User: The target is the HPt domain-containing protein from Aureimonas, and the sequence may be one domain of it.

Target sequence: MAAIAPHVLDATPAKEGAAHLCPSRGRPIDLVHLTRQTLGDLALEREVLGLMQRQILAVADRLDLATEAERRQIAHALKGTARNVGAFALSAAAEALETVPGSLPACGALKAEMRRASVFIRSLGG

Starting minibinder, 72 residues: PKLSEKAQKDLNKILEALSNFPGMRSFLERLVEGGSSAEAIFYELSFFQSFGIFDESDEEVVERFKEELRKQ

This is the structural model for those sequences.
Amino acid sequence: MAAIAPHVLDATPAKEGAAHLCPSRGRPIDLVHLTRQTLGDLALEREVLGLMQRQILAVADRLDLATEAERRQIAHALKGTARNVGAFALSAAAEALETVPGSLPACGALKAEMRRASVFIRSLGG
Amino acid sequence: PKLSEKAQKDLNKILEALSNFPGMRSFLERLVEGGSSAEAIFYELSFFQSFGIFDESDEEVVERFKEELRKQ
Repeated sequence: MAAIAPHVLDATPAKEGAAHLCPSRGRPIDLVHLTRQTLGDLALEREVLGLMQRQILAVADRLDLATEAERRQIAHALKGTARNVGAFALSAAAEALETVPGSLPACGALKAEMRRASVFIRSLGG
Repeated sequence: PKLSEKAQKDLNKILEALSNFPGMRSFLERLVEGGSSAEAIFYELSFFQSFGIFDESDEEVVERFKEELRKQ
């Protein structure tokens, strides 16, 4: 039974948050990618977005106090999760910090992308 | 294709490990019951694993299940 029709969440990715946060780069999360990963299953989509949001919040609390080794580990984990849900800009920022854990600009860029993704996820109701 | 008895036991262990993730659990049940290919099931299990939700013993069960599916 193939209930794989993509539920793009009615393509209503929060009219204010997503469009205003990244007008030149598209949405913080590629919803087409996410729908493909979840085969359009809305409950699964909500669950994985919730996991991403929880990880973002946990990372936000730790980054400012983390050593360089800790930042590398955090960035590595966030890169993988972000890529899997379609948060490609967030994943790229995490990769940059993983590559140069002592970079204040990379850490700031990662925080900005974390904020963009978090606002977008909240705008989807989850 | 129907699962071997060994694959079914491993599937049941994976479903227990997903008890705190009902969306993932029901989705996996539907993939298997719906006769999805081993490749499709592999892909989605790898997707679940990427969230770091399985401990070491459950990871071993997932990898064993994937191997069993590949051989069927």

Model: Every structure here, and every rise, fall or lack of change in binding, is a computed estimate and not a measurement.

User: The starting design is the incumbent. Quick sanity check on F27L/R30P/F51Y: gain, loss, or wash? On helix 2, Phe27 lies against the target's Thr38, Leu39, Asp41 and Leu44, and Arg30 forms a salt bridge with the target's Asp41. On helix 3, Phe51 contacts the target's Val48, Leu51, Thr81 and Val85.

Model: Loss, and a large one, by prediction. The model no longer settles on a trustworthy pose, so there are no new contacts to read. Proline in a helix is a plausible culprit, but three changes came together and none can be singled out. The incumbent stays.

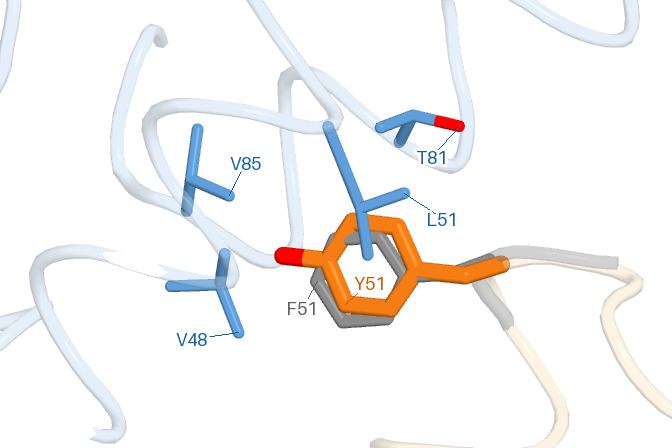
F51Y laid onto the earlier pose, with the old side chain gray, the new one orange and the target's Val48, Leu51, Thr81 and Val85 blue. These views use one predicted model apiece and draw its polar contacts as dashes; the text follows the consensus of the predictions, so the two can differ.

User: I only have budget for variants that improve predicted binding. Does M24Y qualify? Met24, on helix 2, rests on the target's Leu44, while its backbone hydrogen-bonds to the target's Glu47.

Model: It doesn't; predicted binding falls a long way. Tyr24 keeps the backbone bond and touches more of the target: Leu44, Glu47, Val48 and Leu51. Elsewhere, though, Ser50 loses its hydrogen bond to the target's Asn84, and Phe51 trades Val48 for the target's Met52. The bulkier ring probably disturbs its neighbors. The incumbent is unchanged.

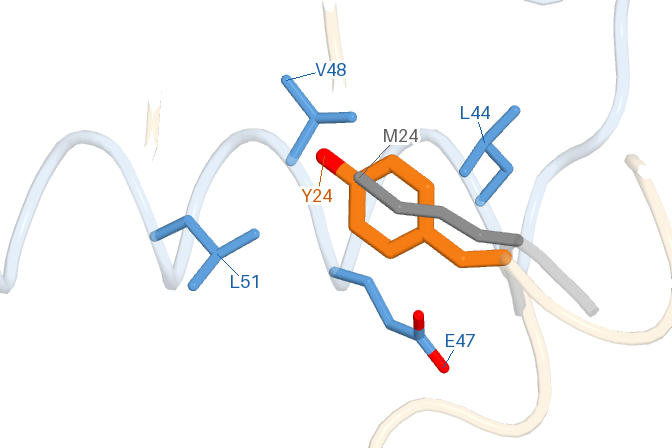
M24Y beside the target's Leu44, Glu47, Val48 and Leu51.

User: Is the F21Y/F27V/E44W variant worth synthesizing if my goal is tighter predicted binding? Phe21, in a loop, contacts the target's Glu47 and Leu51. Phe27 has the four contacts already described, and Glu44, on helix 3, only grazes the target's Gln37 and Leu39.

Model: No, it probably binds much worse. Tyr21 keeps only Leu51 and Val27 only Leu44. Trp44 gains Thr38, Leu39 and Leu44, but Phe47 lets go of the target's Gln37. Perhaps the smaller valine gives up more than the tryptophan returns, though the trio can't be separated. We keep the incumbent.

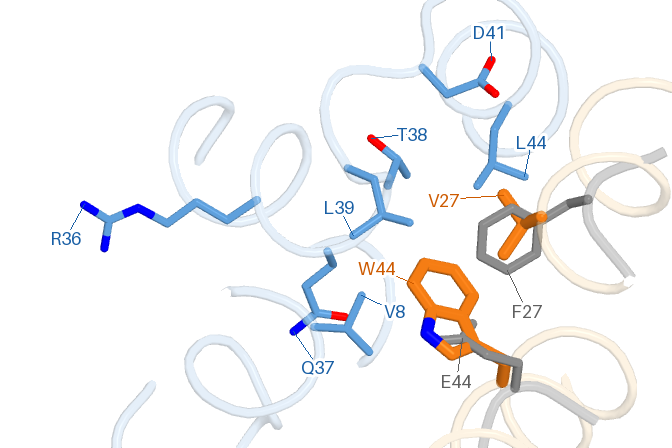
F27V and E44W near the target's Gln37, Thr38, Leu39, Asp41 and Leu44.

User: Does F51Y, on its own, reduce the binder's predicted affinity for the target? Phe51 sits among the target's Val48, Leu51, Thr81 and Val85.

Model: Yes, affinity is predicted to drop sharply. Tyr51 touches the same four residues, so the contact list doesn't show the problem. A likely reason is the added hydroxyl, a polar group placed in mostly greasy surroundings. The incumbent holds.

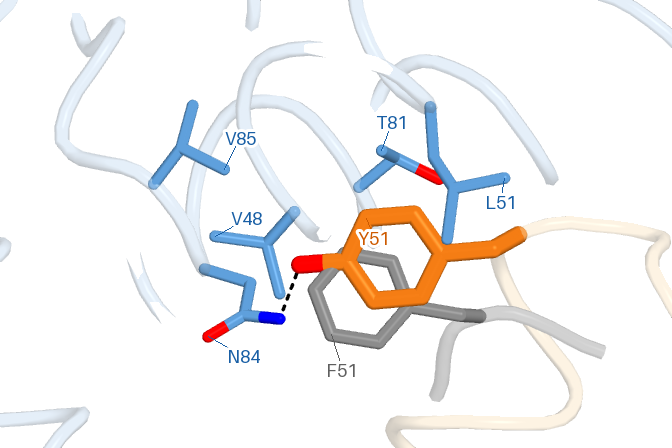
F51Y among the target's Val48, Leu51, Thr81, Asn84 and Val85.

User: Say we engineered E5P into the binder. Gain, loss, or no real change in predicted binding? Glu5 is on helix 1 and has no steady contact with the target.

Model: No real change is expected. Pro5 has no steady contact either, which fits a position away from the interface. The change is not carried forward.

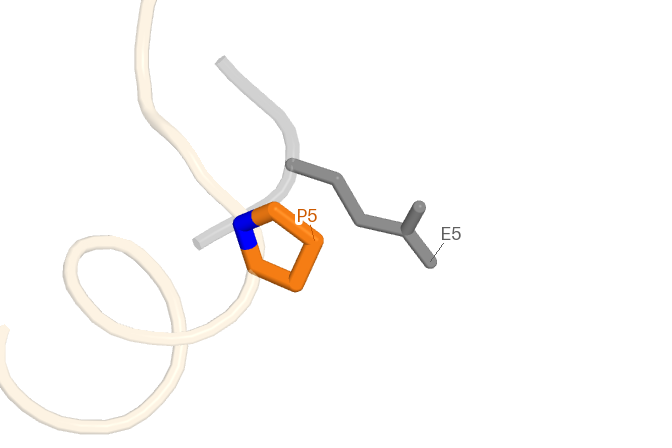
E5P, with no target residue close enough to be drawn.

User: Quick sanity check on F21Y/F51S/I53F: gain, loss, or wash? Phe21 touches the target's Glu47 and Leu51, Phe51 has its usual four partners, and Ile53, in a loop, rests on the target's Leu51.

Model: Loss, again a large one in the predictions. No reliable pose emerges, so the new contacts are unknown. Serine is small and polar where a large aromatic ring was, which may well hurt, but the other two changes could contribute. The incumbent remains.

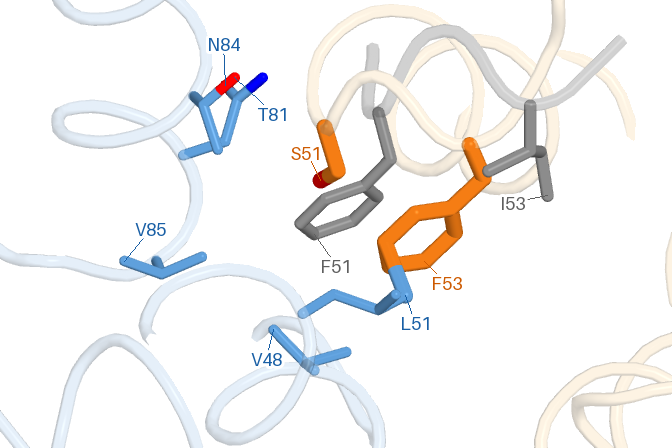
F51S and I53F near the target's Val48, Leu51, Thr81, Asn84 and Val85.

User: I only have budget for variants that improve predicted binding. Does M24Q qualify? Met24 offers its side chain to the target's Leu44 and its backbone to Glu47.

Model: It doesn't; computed binding is far weaker. The whole pose shifts, and residue 24's backbone now hydrogen-bonds to the target's Asp61 instead. Glutamine is about as long as methionine but polar, so it is probably a poor partner for leucine. The incumbent stays in place.

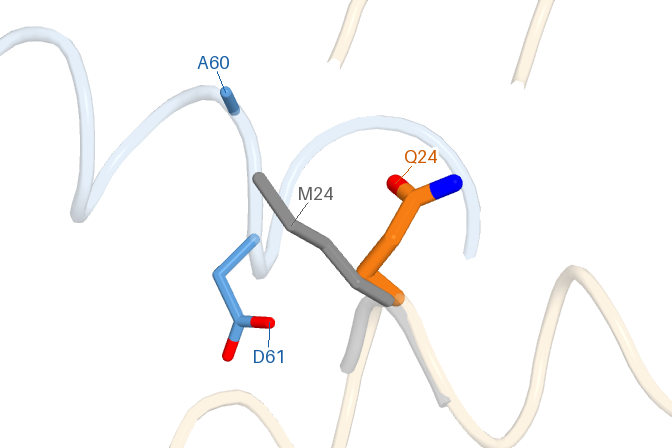
M24Q in the shifted pose, near the target's Ala60 and Asp61.

User: Is the M24V variant worth synthesizing if my goal is tighter predicted binding? Met24 has the same two partners, Leu44 and Glu47, and this change keeps the position nonpolar but shortens the side chain.

Model: No, it is predicted to bind worse, though the drop is smaller than with tyrosine or glutamine. Val24 still touches Leu44 and keeps the backbone bond to Glu47, while Phe47 loses the target's Gln37. The shorter side chain probably fills the space less well. No change to the incumbent.

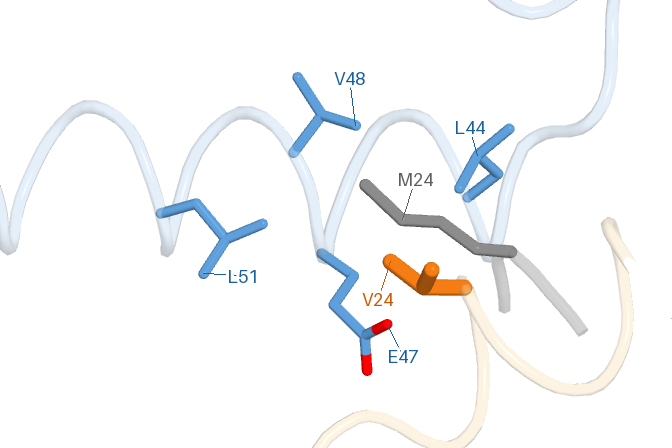
M24V beside the target's Leu44, Glu47, Val48 and Leu51.

User: Does F47Q reduce the binder's predicted affinity for the target? Phe47, on helix 3, contacts the target's Gln37, Val48 and Asn84.

Model: Yes, and by a wide margin in the model. Gln47 gains a hydrogen bond to Asn84 but no longer reaches Gln37 or Val48. The likely reading is that one polar bond doesn't repay the lost aromatic surface. The incumbent survives.

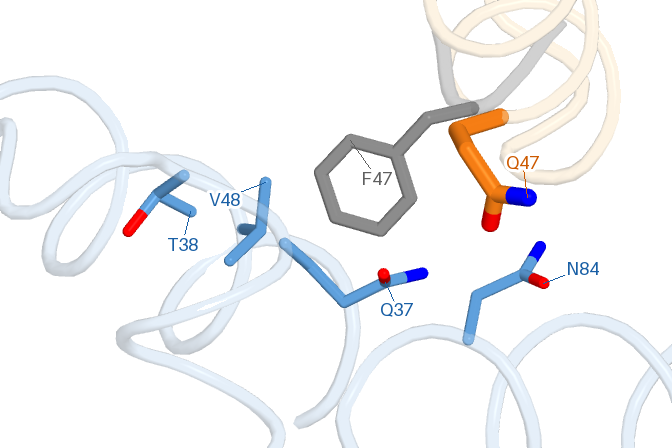
F47Q near the target's Gln37, Thr38, Val48 and Asn84.

User: Say we engineered Q72M into the binder. Gain, loss, or no real change in predicted binding? Gln72 is the last residue, in a loop, with no steady target contact.

Model: Gain, by prediction. Met72 makes no steady contact either, so the interface doesn't explain the improvement. The new incumbent carries Q72M.

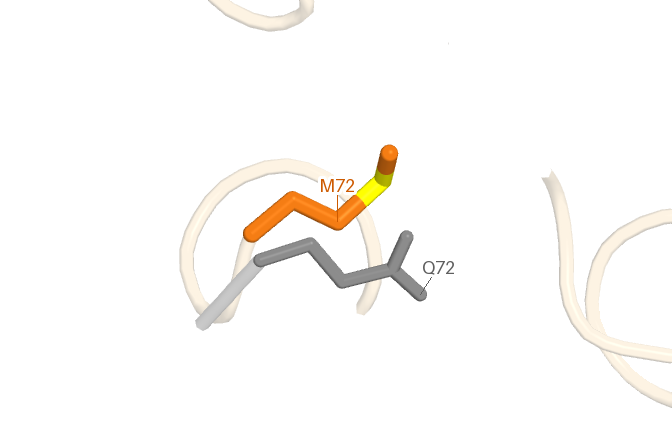
Q72M, with no target residue close enough to be drawn.

User: Quick sanity check on G23A, added to that: gain, loss, or wash? Gly23 is on helix 2, and its backbone hydrogen-bonds to the target's Glu47.

Model: Gain, again as modelled. Ala23 keeps that bond and now also touches the target's Ala43, Leu44 and Glu47. The added methyl likely supplies a little nonpolar contact that glycine can't. The incumbent now has Q72M and G23A.

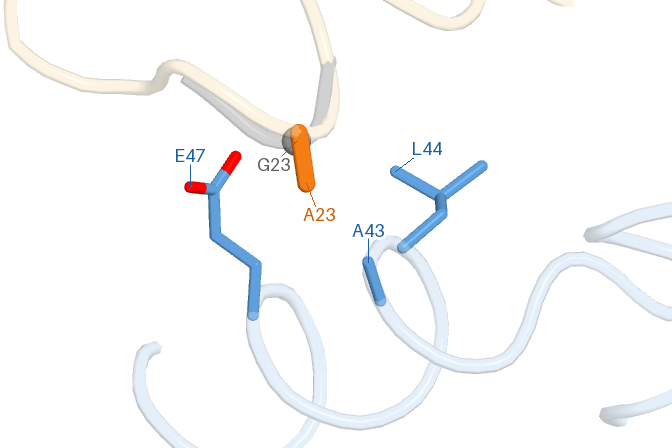
G23A beside the target's Ala43, Leu44 and Glu47.

User: I only have budget for variants that improve predicted binding. Does F21N/A23G/F27Y qualify? Phe21 touches Glu47 and Leu51, Ala23 has the contacts just listed, and Phe27 covers Thr38, Leu39, Asp41 and Leu44.

Model: It doesn't; predicted binding is much weaker. Asn21 hardly meets its old partners, Gly23 keeps only the backbone bond, and Tyr27 loses Asp41. Met24 picks up the target's Leu51. The overall loss of nonpolar surface is a reasonable explanation, but not one that assigns blame to a single change. The incumbent stands.

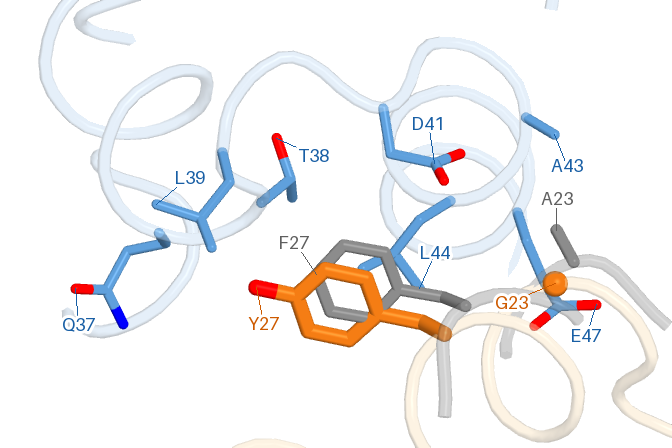
F27Y and A23G near the target's Gln37, Thr38, Leu39, Asp41, Ala43, Leu44 and Glu47.

User: Is the R30K/Y43Q/E44R variant worth synthesizing if my goal is tighter predicted binding? Arg30 has its salt bridge to the target's Asp41, Tyr43 has no steady contact in this incumbent, and Glu44 just grazes Gln37 and Leu39.

Model: Probably not; binding looks unchanged in the predictions. Lys30 loses the salt bridge and Gln43 finds no partner, but Arg44 hydrogen-bonds to both the side chain and the backbone of the target's Gln37. Those gains and losses may offset each other. None of the three is adopted.

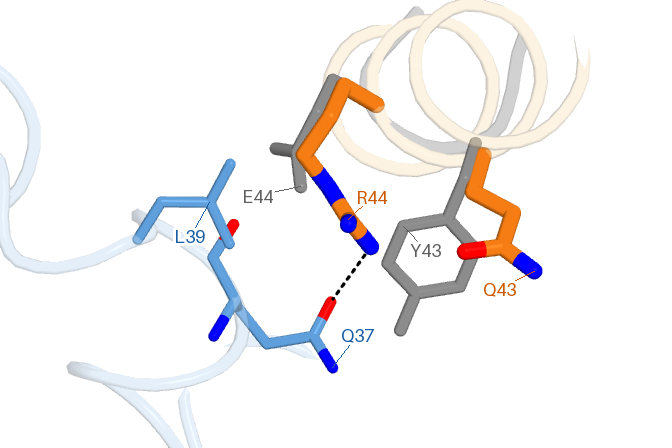
E44R and Y43Q near the target's Gln37 and Leu39.

User: Does F21L/A23S/M24F reduce the binder's predicted affinity for the target? All three residues lie along the target's 43 to 51 stretch: Phe21 on Glu47 and Leu51, Ala23 on Ala43, Leu44 and Glu47, and Met24 on Leu44.

Model: Yes, affinity is expected to decrease. Leu21 keeps only Glu47, and Ile53 loses Leu51. Yet Ser23's side chain gains a hydrogen bond to the backbone of Ala43, and Phe24 spreads over Leu44, Glu47, Val48 and Leu51. The contacts don't clearly explain the loss, nor which change causes it. The incumbent is kept.

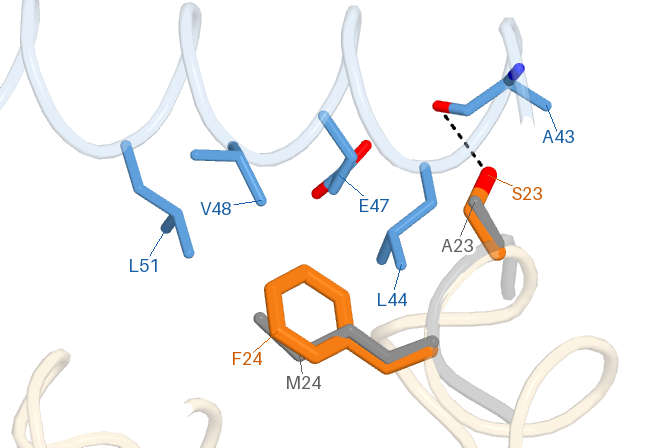
A23S and M24F near the target's Ala43, Leu44, Glu47, Val48 and Leu51.

User: Say we engineered F27E into the binder. Gain, loss, or no real change in predicted binding? Phe27 still spans Thr38, Leu39, Asp41 and Leu44.

Model: Loss, and a large one in the model. Glu27 touches only Leu44 and sits close to Asp41. Two negative charges side by side should repel, and the aromatic surface is gone as well. The incumbent carries on.

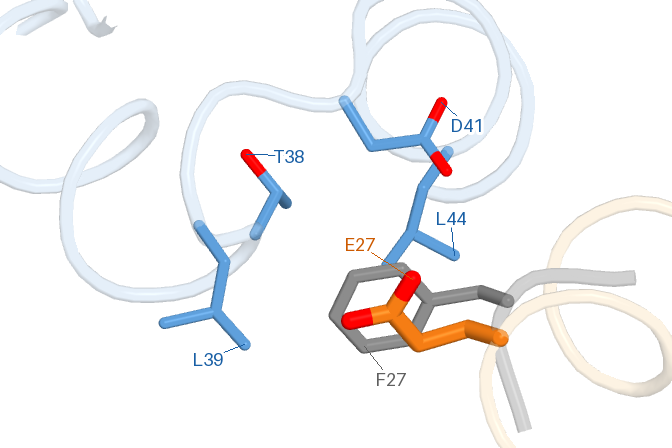
F27E near the target's Thr38, Leu39, Asp41 and Leu44.

User: Quick sanity check on I53V: gain, loss, or wash? Ile53 rests on the target's Leu51.

Model: Wash, as far as the predictions can tell. Val53 only just meets Leu51, but it remains nonpolar and is only slightly smaller, which may be why little changes. Isoleucine stays in the incumbent.

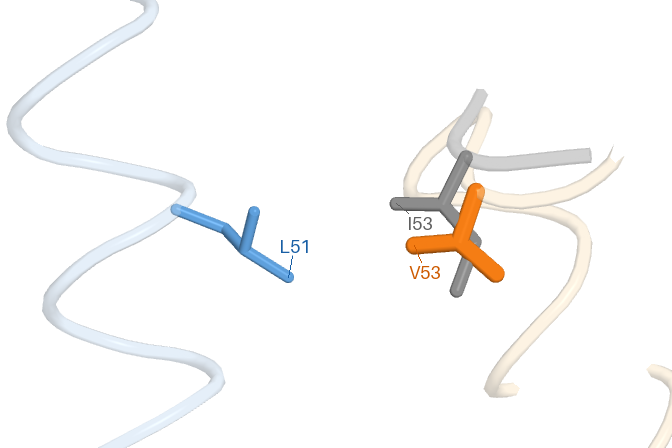
I53V beside the target's Leu51.

User: I only have budget for variants that improve predicted binding. Does N20R/F21A/E44Y qualify? Asn20, in a loop, has no steady contact, Phe21 touches Glu47 and Leu51, and Glu44 grazes Gln37 and Leu39.

Model: It qualifies; predicted binding goes up. Arg20 still has no steady contact, and Ala21 barely meets Glu47. Tyr44 lies on Gln37 and Leu39, and its side chain hydrogen-bonds to Gln37's backbone. Met24 gains Leu51, while Phe27 loses Thr38. Tyr44's new contacts may contribute to the gain, but the three changes weren't separated. All three join the incumbent.

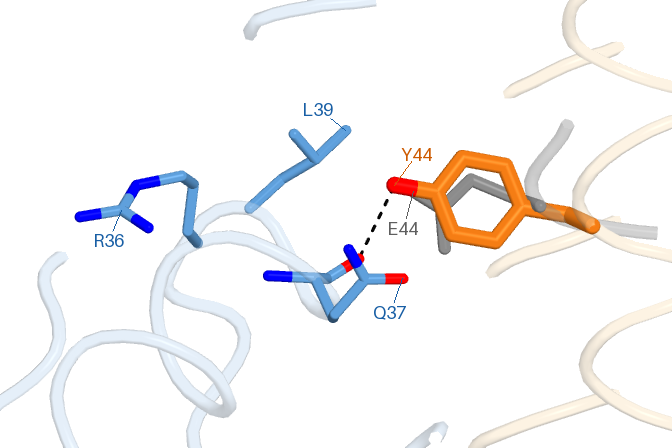
E44Y near the target's Arg36, Gln37 and Leu39.

User: Where does that leave the design, and what does this target want from a binder?

Model: The last incumbent is the overall best, with N20R/F21A/G23A/E44Y/Q72M, and it is predicted to bind far more strongly than the start.

Final sequence: PKLSEKAQKDLNKILEALSRAPAMRSFLERLVEGGSSAEAIFYYLSFFQSFGIFDESDEEVVERFKEELRKM

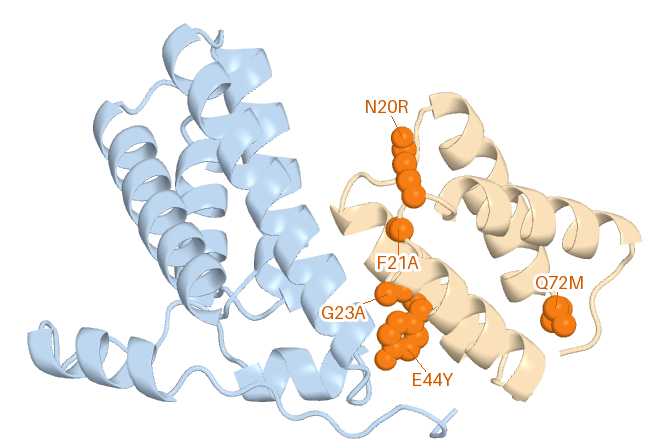
The whole final complex, with the target pale blue, the binder pale orange and the side chains that differ from the start as orange spheres.

The predictions favor a nonpolar core from helices 2 and 3. Position 51 wants phenylalanine against the target's Val48, Leu51, Thr81 and Val85; even one added hydroxyl is costly there. Phe47 should stay aromatic rather than become glutamine. Phe27 suits the patch around Leu39 and Leu44, and a negative charge there, near Asp41, is to be avoided. Leucine, valine and tyrosine at 27 appeared only in losing combinations, so the case against them is weaker.

Position 24 favors methionine, which is nonpolar, flexible and unbranched. Tyrosine, glutamine and valine each did worse alone, and phenylalanine did worse in company. More contacts did not guarantee better predicted binding. At 23, alanine beats glycine while keeping the backbone bond to Glu47; serine lost only alongside other changes.

At the edge, Tyr44 looks useful against Gln37 and Leu39, though it arrived with two other changes. Arginine there came in a neutral trio and tryptophan in a losing one. Arg30 pairs sensibly with Asp41, but a trio that lost this salt bridge came out even, so its weight is uncertain. Position 21 doesn't seem to need a large ring, since alanine sits in the best design. Position 53 tolerates isoleucine or valine. Away from the interface, proline at 5 is neutral, and methionine at 72 is predicted to help for reasons the contacts don't reveal.